# Sequence changes in a minibinder against a nucleotidyltransferase domain protein

The target is a nucleotidyltransferase domain protein.

Target sequence: MAWIDEAALCLTGKLPEGSRLIVFGSQARGDARLDSDVDLLVIEPEVSNRFAEMARISTLLGQKLIPADVVVLSAAAFERQKSIINTLAWRADREGSLHEFAA

Starting binder sequence: MSEVEELRQLVREAFAGAGKRPYIEHKNLAYGIMEGLESVKEMRNLLEFLSKSSDPDLQAVYKILKEKFEEWEAQQ

A model of the two together, with the target as the first chain:
């Protein structure tokens, strides 16, 4: 969990207002794993190209040596997908820890 | 194999083919791309993003992925 506080601090002021961070998987439990899976879901109110945004966020975190696997979804995509069993959004909604941070 | 799984496989193959060694940054990016990739429209957005990258590794991924996707489209 210490890395999530550092990640949230790193991203403060760098995301659109209204963005949410959800930590899940082994990172939510405090366990590290050798194999990658998604550690951090960033939900932004609107996203034009989520791949560009994922790369931007990954670069910001990498500059602070925070090794997190990041996925970006828009708020609309998250709301739609969380109702679909076994999607990333569904698992994040059930298993993740929401981390509020100041915009 | 579903269409979504086929598209994700193309991405996996393109990243593997572009790099000689695993990079944590590339492996992490590949995972993030695949987890949210759920449509042909998203594949086209990915290709647009990669085509504009100044990173030579991502340009290599782009060239491989573009060819694989064009072949995949031809079979649809």
């Amino acid at each position: 969990m210490a890395w999530i506080d550092e990640a949230a601090l790193c991203l403060t002021g760098k995301l659109p207002e209204g963005s949410r961070l959800i930590v899940f998987g082994s990172q939510a439990r405090g366990d590290a794993r050798l194999d990658s899976d998604v550690d951090l879901l960033v939900i932004e109110p609107e996203v034009s190209n989520r791949f560009a945004e994922m790369a931007r966020i990954s670069t910001l975190l990498g500059q602070k040596l925070i090794p997190a696997d990041v996925v970006v979804l828009s708020a609309a995509a998250f709301e739609r997908q969380k109702s679909i069993i076994n999607t990333l959004a569904w698992r994040a909604d059930r298993e993740g820890s929401l981390h509020e941070f100041a915009a | 194999m579903s269409e979504v799984e086929e598209l994700r496989q193309l991405v996996r193959e393109a990243f593997a083919g572009a790099g000689k060694r695993p990079y944590i940054e590339h492996k992490n990016l590949a995972y993030g791309i695949m987890e949210g990739l759920e449509s042909v429209k998203e594949m086209r957005n990915l290709l647009e993003f990669l085509s504009k990258s100044s990173d030579p590794d991502l340009q290599a991924v782009y060239k491989i992925l573009k060819e694989k996707f064009e072949e995949w489209e031809a079979q649809q």

All structures and outcomes described here are computational predictions, not measurements.

## Trial 1: N45H

With N45H, predicted binding suffers greatly, and the starting design remains the reference, the best design so far. In the binder's fourth helix, N45 lies against target F51. With histidine, the binder has no reliable placement on the target, possibly because the bulkier ring fits poorly there.

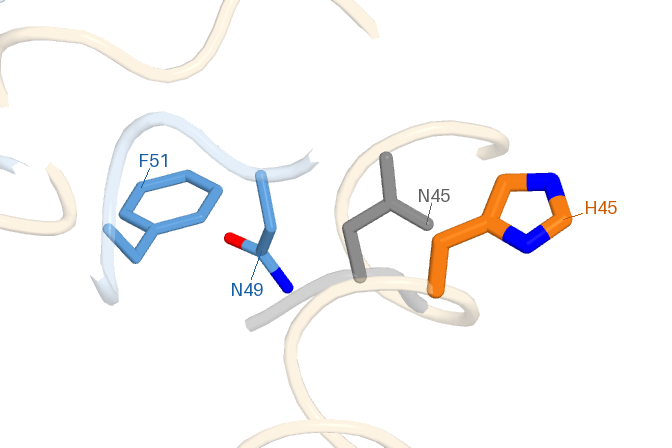
N45H is overlaid on the reference pose, with the old side chain in gray, the new one in orange, and target N49 and F51 in blue. Here and below, any dashes link polar atoms that lie close in one sampled model; a bond that most other predictions lack is treated as absent in the text.

## Trial 2: I33V, L37G and E42R

The result for I33V, L37G and E42R is that predicted binding deteriorates sharply, so the reference stands. Binder I33, in the third helix, and E42, in the fourth, both contact target F51, and E42 forms a salt bridge with target R50. Loop residue L37 only grazes these two target residues. The variant has no dependable bound structure. Repulsion between the new arginine and R50 is a plausible cause, though the changes are not separated.

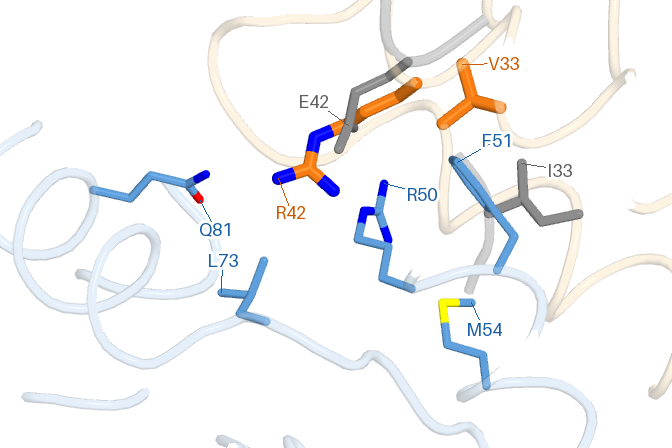
I33V and E42R are overlaid on the reference pose near target R50, F51 and M54.

## Trial 3: E38D, F49R and E71K

Introducing E38D, F49R and E71K greatly decreases predicted affinity, and none is kept. Binder F49, in the fourth helix, covers target F51, A52 and A55. The binder's loop residue E38 only brushes target Q81, and its E71, in the fifth helix, makes no consistent contact. No clear binding mode emerges, perhaps because a charged arginine is ill suited to the nonpolar patch under F49.

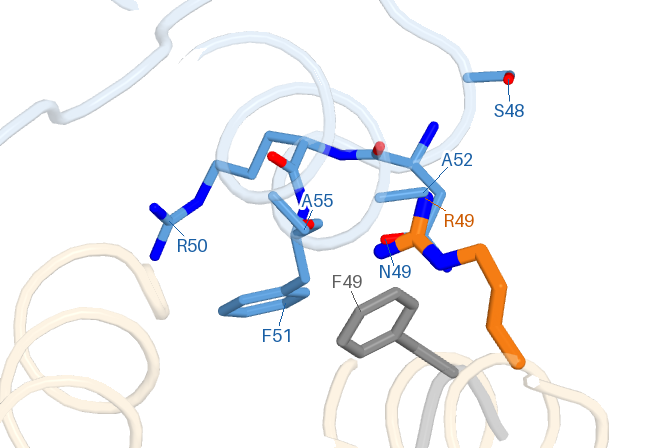
F49R is overlaid on the reference pose beside target F51, A52 and A55.

## Trial 4: N28M, E42Q and L46F

The variant with N28M, E42Q and L46F is predicted to be a severely impaired binder and is set aside. In the reference, third-helix N28 hydrogen bonds to target D69, E42 pairs with target R50, and fourth-helix L46 rests on target F51. The changes remove a hydrogen-bonding amide, neutralize a charge and enlarge a packing side chain. Any of these could explain why the variant cannot be placed with confidence.

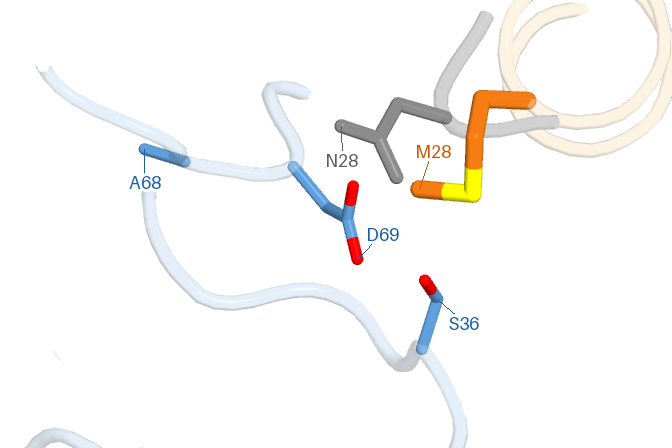
N28M is overlaid on the reference pose near target S36, A68 and D69.

## Trial 5: N45S

In the case of N45S, predicted binding suffers heavily, and asparagine stays. Serine is polar but shorter, and may fail to reach target F51, although the modelled complex is too uncertain to show this. Since both a larger and a smaller residue fail alone, the position appears to need the particular length and chemistry of asparagine.

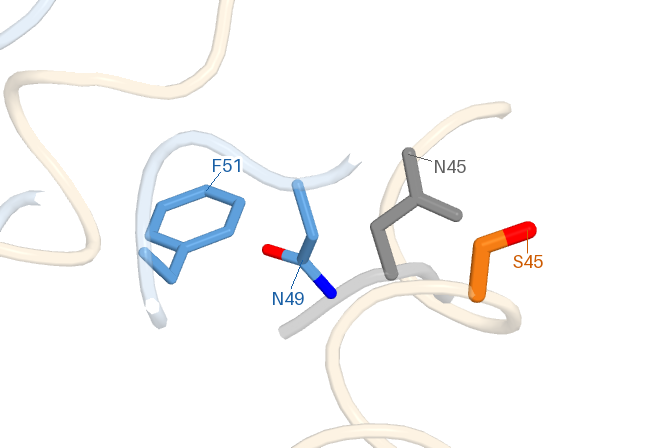
N45S is overlaid on the reference pose beside target N49 and F51.

## Trial 6: P22A, N28P and G36T

For P22A, N28P and G36T, the finding is that predicted binding improves, and this variant becomes the reference. At the end of the binder's third helix, G36 offers only a backbone hydrogen bond to target R50. T36 keeps it, adds a further bond to R50 and a backbone bond to target Q81, and nestles against target L73 and L88. Threonine's hydroxyl and methyl groups seem well matched to this partly polar, partly hydrophobic site.

Binder P28 still touches target D69 but loses the hydrogen bond, while position 22, in the second helix, has no lasting contact before or after. The contacts point to G36T, but its contribution is not isolated.

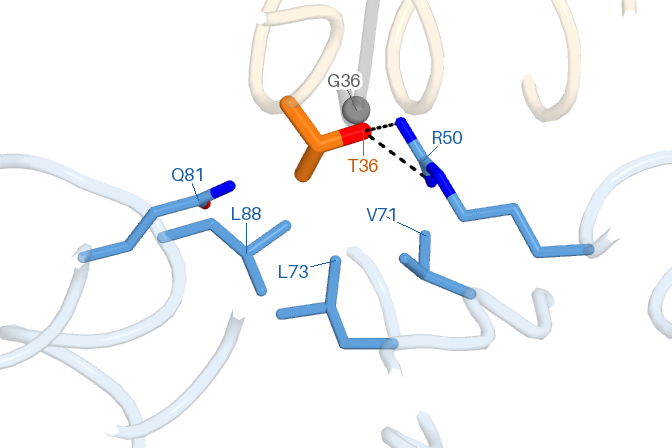
G36T is shown with target R50, V71, L73, Q81 and L88.

## Trial 7: G32A

Introducing G32A increases predicted affinity, and the change joins the reference. Glycine at this third-helix position scarcely reaches target V71, whereas alanine sits against both V71 and target M54. The added methyl group probably fills a small hydrophobic gap, and alanine's greater helix propensity may also help.

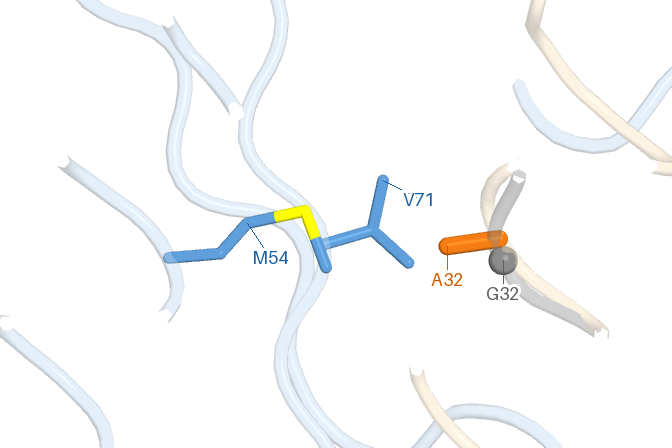
G32A is shown with target M54 and V71.

## Trial 8: P28A, T36E and N45E

The computed verdict on P28A, T36E and N45E is a strongly impaired binder, leaving the reference as it is. Binder A28 preserves the contact with target D69. E36 keeps the backbone bond to target R50 and the contact with target L88, and gains a bond to the L88 backbone. However, it loses the other bond to R50, the bond to target Q81 and the packing with target L73. Binder E45 retains its contacts with target N49 and F51 but loses the hydrogen bond that N45 makes to the backbone of target S48, plausibly because a carboxylate cannot donate one.

Elsewhere, binder L29 gains contact with target F51 and M54, and binder Y31 with target L88, while the salt bridge from binder E35 to target R91 disappears. The losses at positions 36 and 45 may outweigh the added packing.

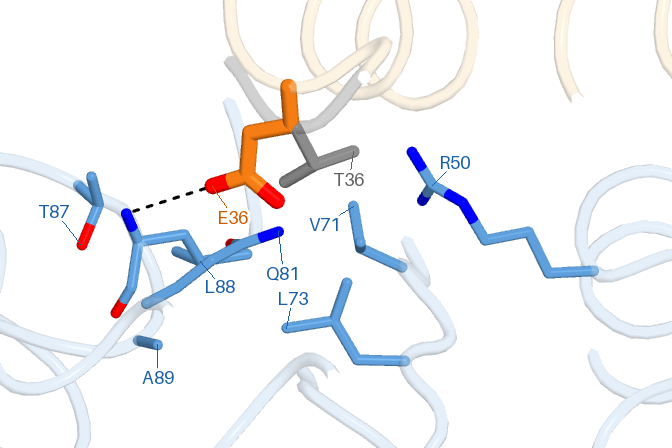
T36E is shown with target R50, L73, Q81 and L88.

## Trial 9: K27R, E42K and L46E

With K27R, E42K and L46E, predicted binding suffers severely, and all three are dropped. Binder K27, in the third helix, has no stable target contact in the reference. E42K reverses the charge facing target R50, and L46E replaces a hydrophobic neighbor of target F51 with an acid. Either mismatch could account for the lack of a well-defined complex.

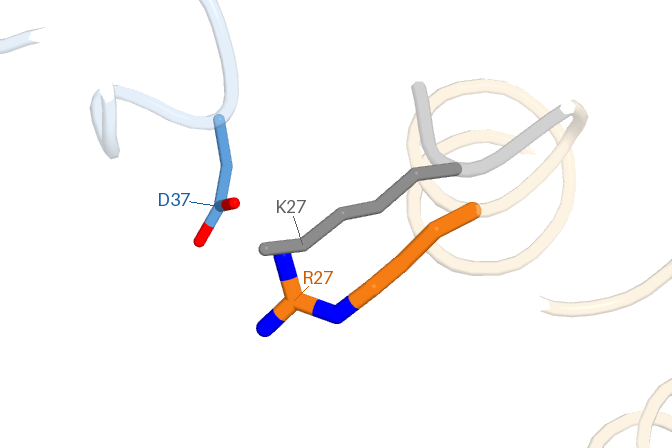
K27R is overlaid on the reference pose near target D37.

## Trial 10: E35I, T36H and E38V

The result for E35I, T36H and E38V is that modelled binding deteriorates greatly, so the reference is retained. There, third-helix E35 forms a salt bridge with target R91, while loop residue E38 forms one with target R80 and hydrogen bonds to target Q81. Hydrophobic side chains can make none of these bonds, and histidine may crowd the site that binder T36 occupies beside target L73 and L88. The variant's placement is too uncertain to distinguish these effects.

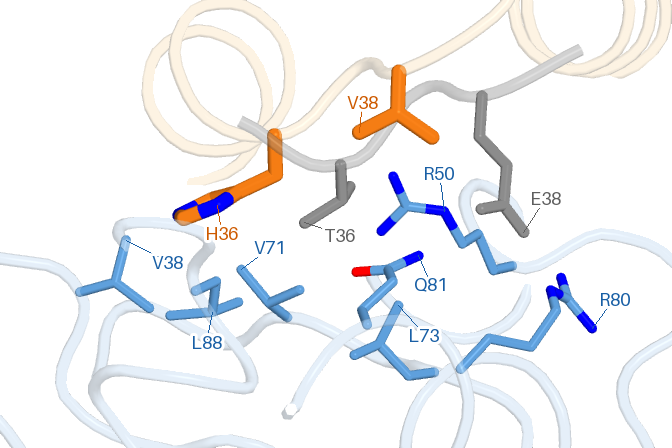
T36H and E38V are shown with target R50, L73, R80, Q81 and L88.

## Trial 11: E35V, E38L and L46S

Introducing E35V, E38L and L46S sharply decreases predicted affinity, and none is carried forward. The acidic partners of target R91 and R80 are again removed, and serine offers target F51 much less nonpolar surface than leucine does. No trustworthy bound arrangement results, possibly because charge pairing and packing weaken together.

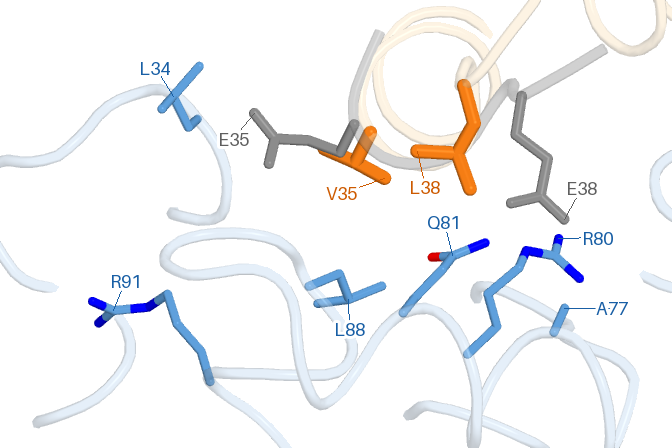
E35V and E38L are shown with target R80, Q81, L88 and R91.

## Trial 12: T36W, E38S and F49M

The variant with T36W, E38S and F49M is predicted to be a much poorer binder and does not replace the reference. It has no settled position on the target. Tryptophan may be too large for threonine's site near target R50 and L88, serine cannot form a salt bridge with target R80, and methionine reshapes the surface facing target F51, A52 and A55. The share of each change is unknown.

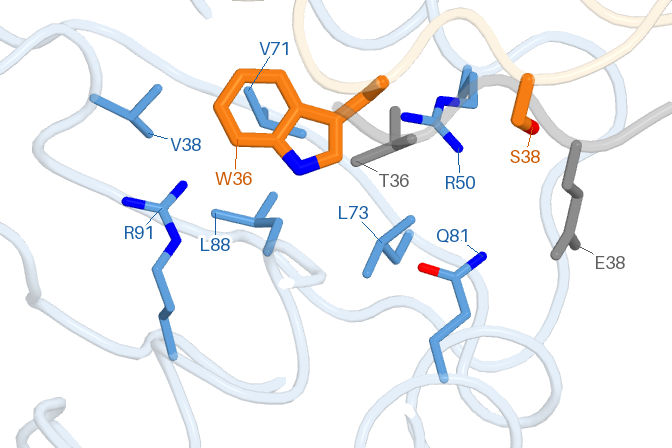
T36W and E38S are shown with target R50, L73, Q81 and L88.

## Trial 13: N45E, L46I and F49R

In the case of N45E, L46I and F49R, predicted binding suffers greatly, and the reference holds. All three original residues contact target F51 from the binder's fourth helix, and N45 also bonds to target S48 and N49. The variant cannot be reliably positioned. Losing the amide and placing two charges beside an aromatic ring are reasonable explanations, and the altered branching of isoleucine could contribute.

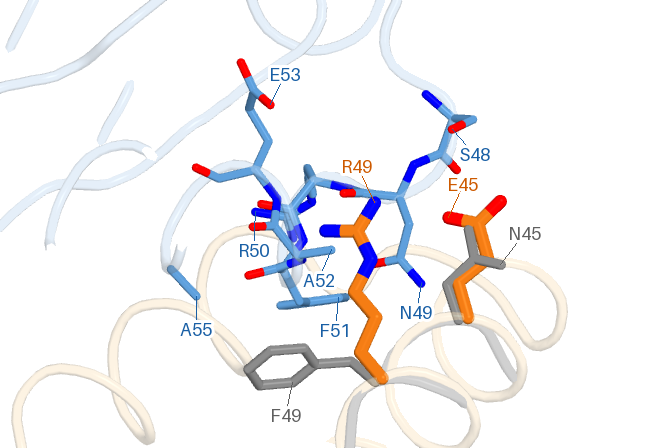
F49R and N45E are overlaid on the reference pose near target S48, N49, F51, A52 and A55.

## Trial 14: I33G, E48L and F49A

For I33G, E48L and F49A, the finding is that predicted binding improves, and the variant becomes the reference. Binder G33 gives up most of isoleucine's contact with target F51, and A49 keeps target F51 and A52 but no longer reaches A55. Binder position 48, in the fourth helix, only skims target N49 with either residue.

Meanwhile, binder L29 and A32 gain contact with target F51, and binder Y31 with target L88. Binder E35 loses its salt bridge to target R91, and T36 its contact with target L73. Smaller side chains may let the third helix settle more closely around F51, but no single change can be credited.

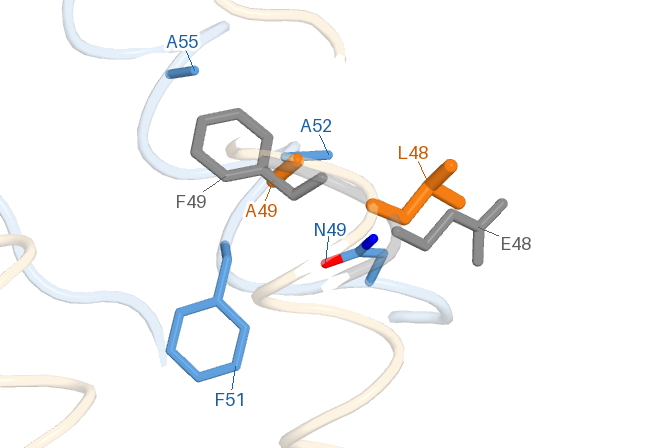
F49A and E48L are shown with target N49, F51, A52 and A55.

## Trial 15: E42Q

Introducing E42Q greatly decreases predicted affinity, so glutamate is retained. The salt bridge from binder E42 to target R50 becomes a hydrogen bond from Q42. Because the two side chains are nearly the same size and nothing else is changed, the negative charge appears to be what matters. This agrees with the poor outcomes of the earlier combinations that remove or reverse it.

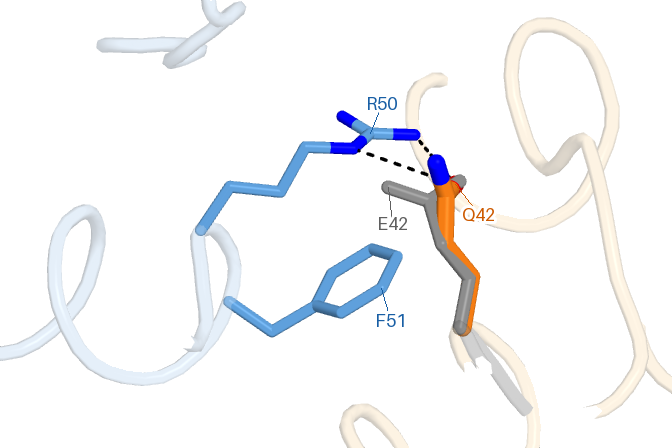
E42Q is shown with target R50 and F51.

## Trial 16: L48Y

The computed verdict on L48Y is a roughly equivalent binder, and the reference keeps leucine. Both side chains make only glancing contact with target N49, which suggests that this position lies at the rim of the interface and has room for a larger residue.

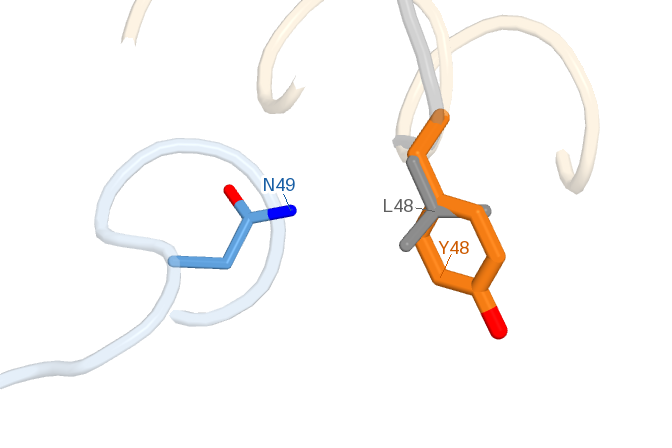
L48Y is shown with target N49.

## Final design and predicted preferences

The best design is the trial 14 variant, which carries P22A, N28P, G32A, I33G, G36T, E48L and F49A. Its interface is modelled with confidence, and it is predicted to bind far better than the starting design.

Final binder sequence: MSEVEELRQLVREAFAGAGKRAYIEHKPLAYAGMETLESVKEMRNLLLALSKSSDPDLQAVYKILKEKFEEWEAQQ

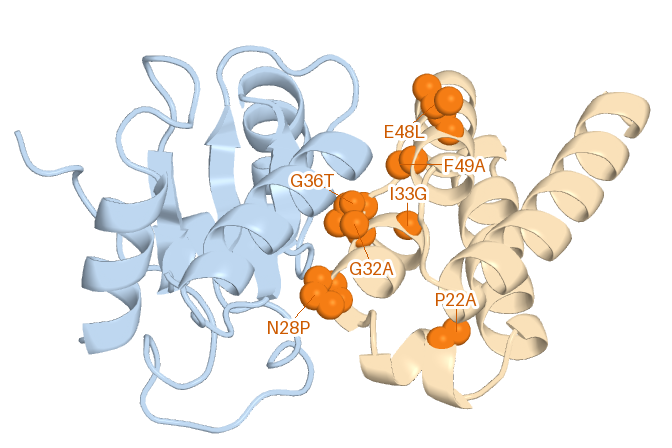
The final complex is shown with the target in pale blue, the binder in pale orange, and side chains that differ from the start as orange spheres.

The predictions favor a close-fitting nonpolar surface around target F51 and M54. Binder L29 and A32 contact both, while L46 and A49 also meet F51. Alanine is preferred to glycine at position 32, and large side chains at 33 and 49 appear unnecessary. Binder Y31 extends the packing to target V38 and L88 and hydrogen bonds to target R91, while binder K27 and P28 lie against target D37 and D69, respectively.

Among the polar positions, single changes give the firmest support for an acid at binder 42, facing target R50, and asparagine at 45, beside target S48 and N49. Combined changes also suggest a compact threonine at 36, bonding to target R50 and Q81, and glutamate at 38, pairing with target R80. Binder position 48 accepts leucine or tyrosine, and the best design does without the E35 salt bridge.

The predictions argue most clearly against neutralizing binder E42 or replacing N45. On the weaker evidence of combined changes, they also disfavor a positive charge at 42, bulky or acidic residues at 36, replacing E38 or L46, and arginine at 49.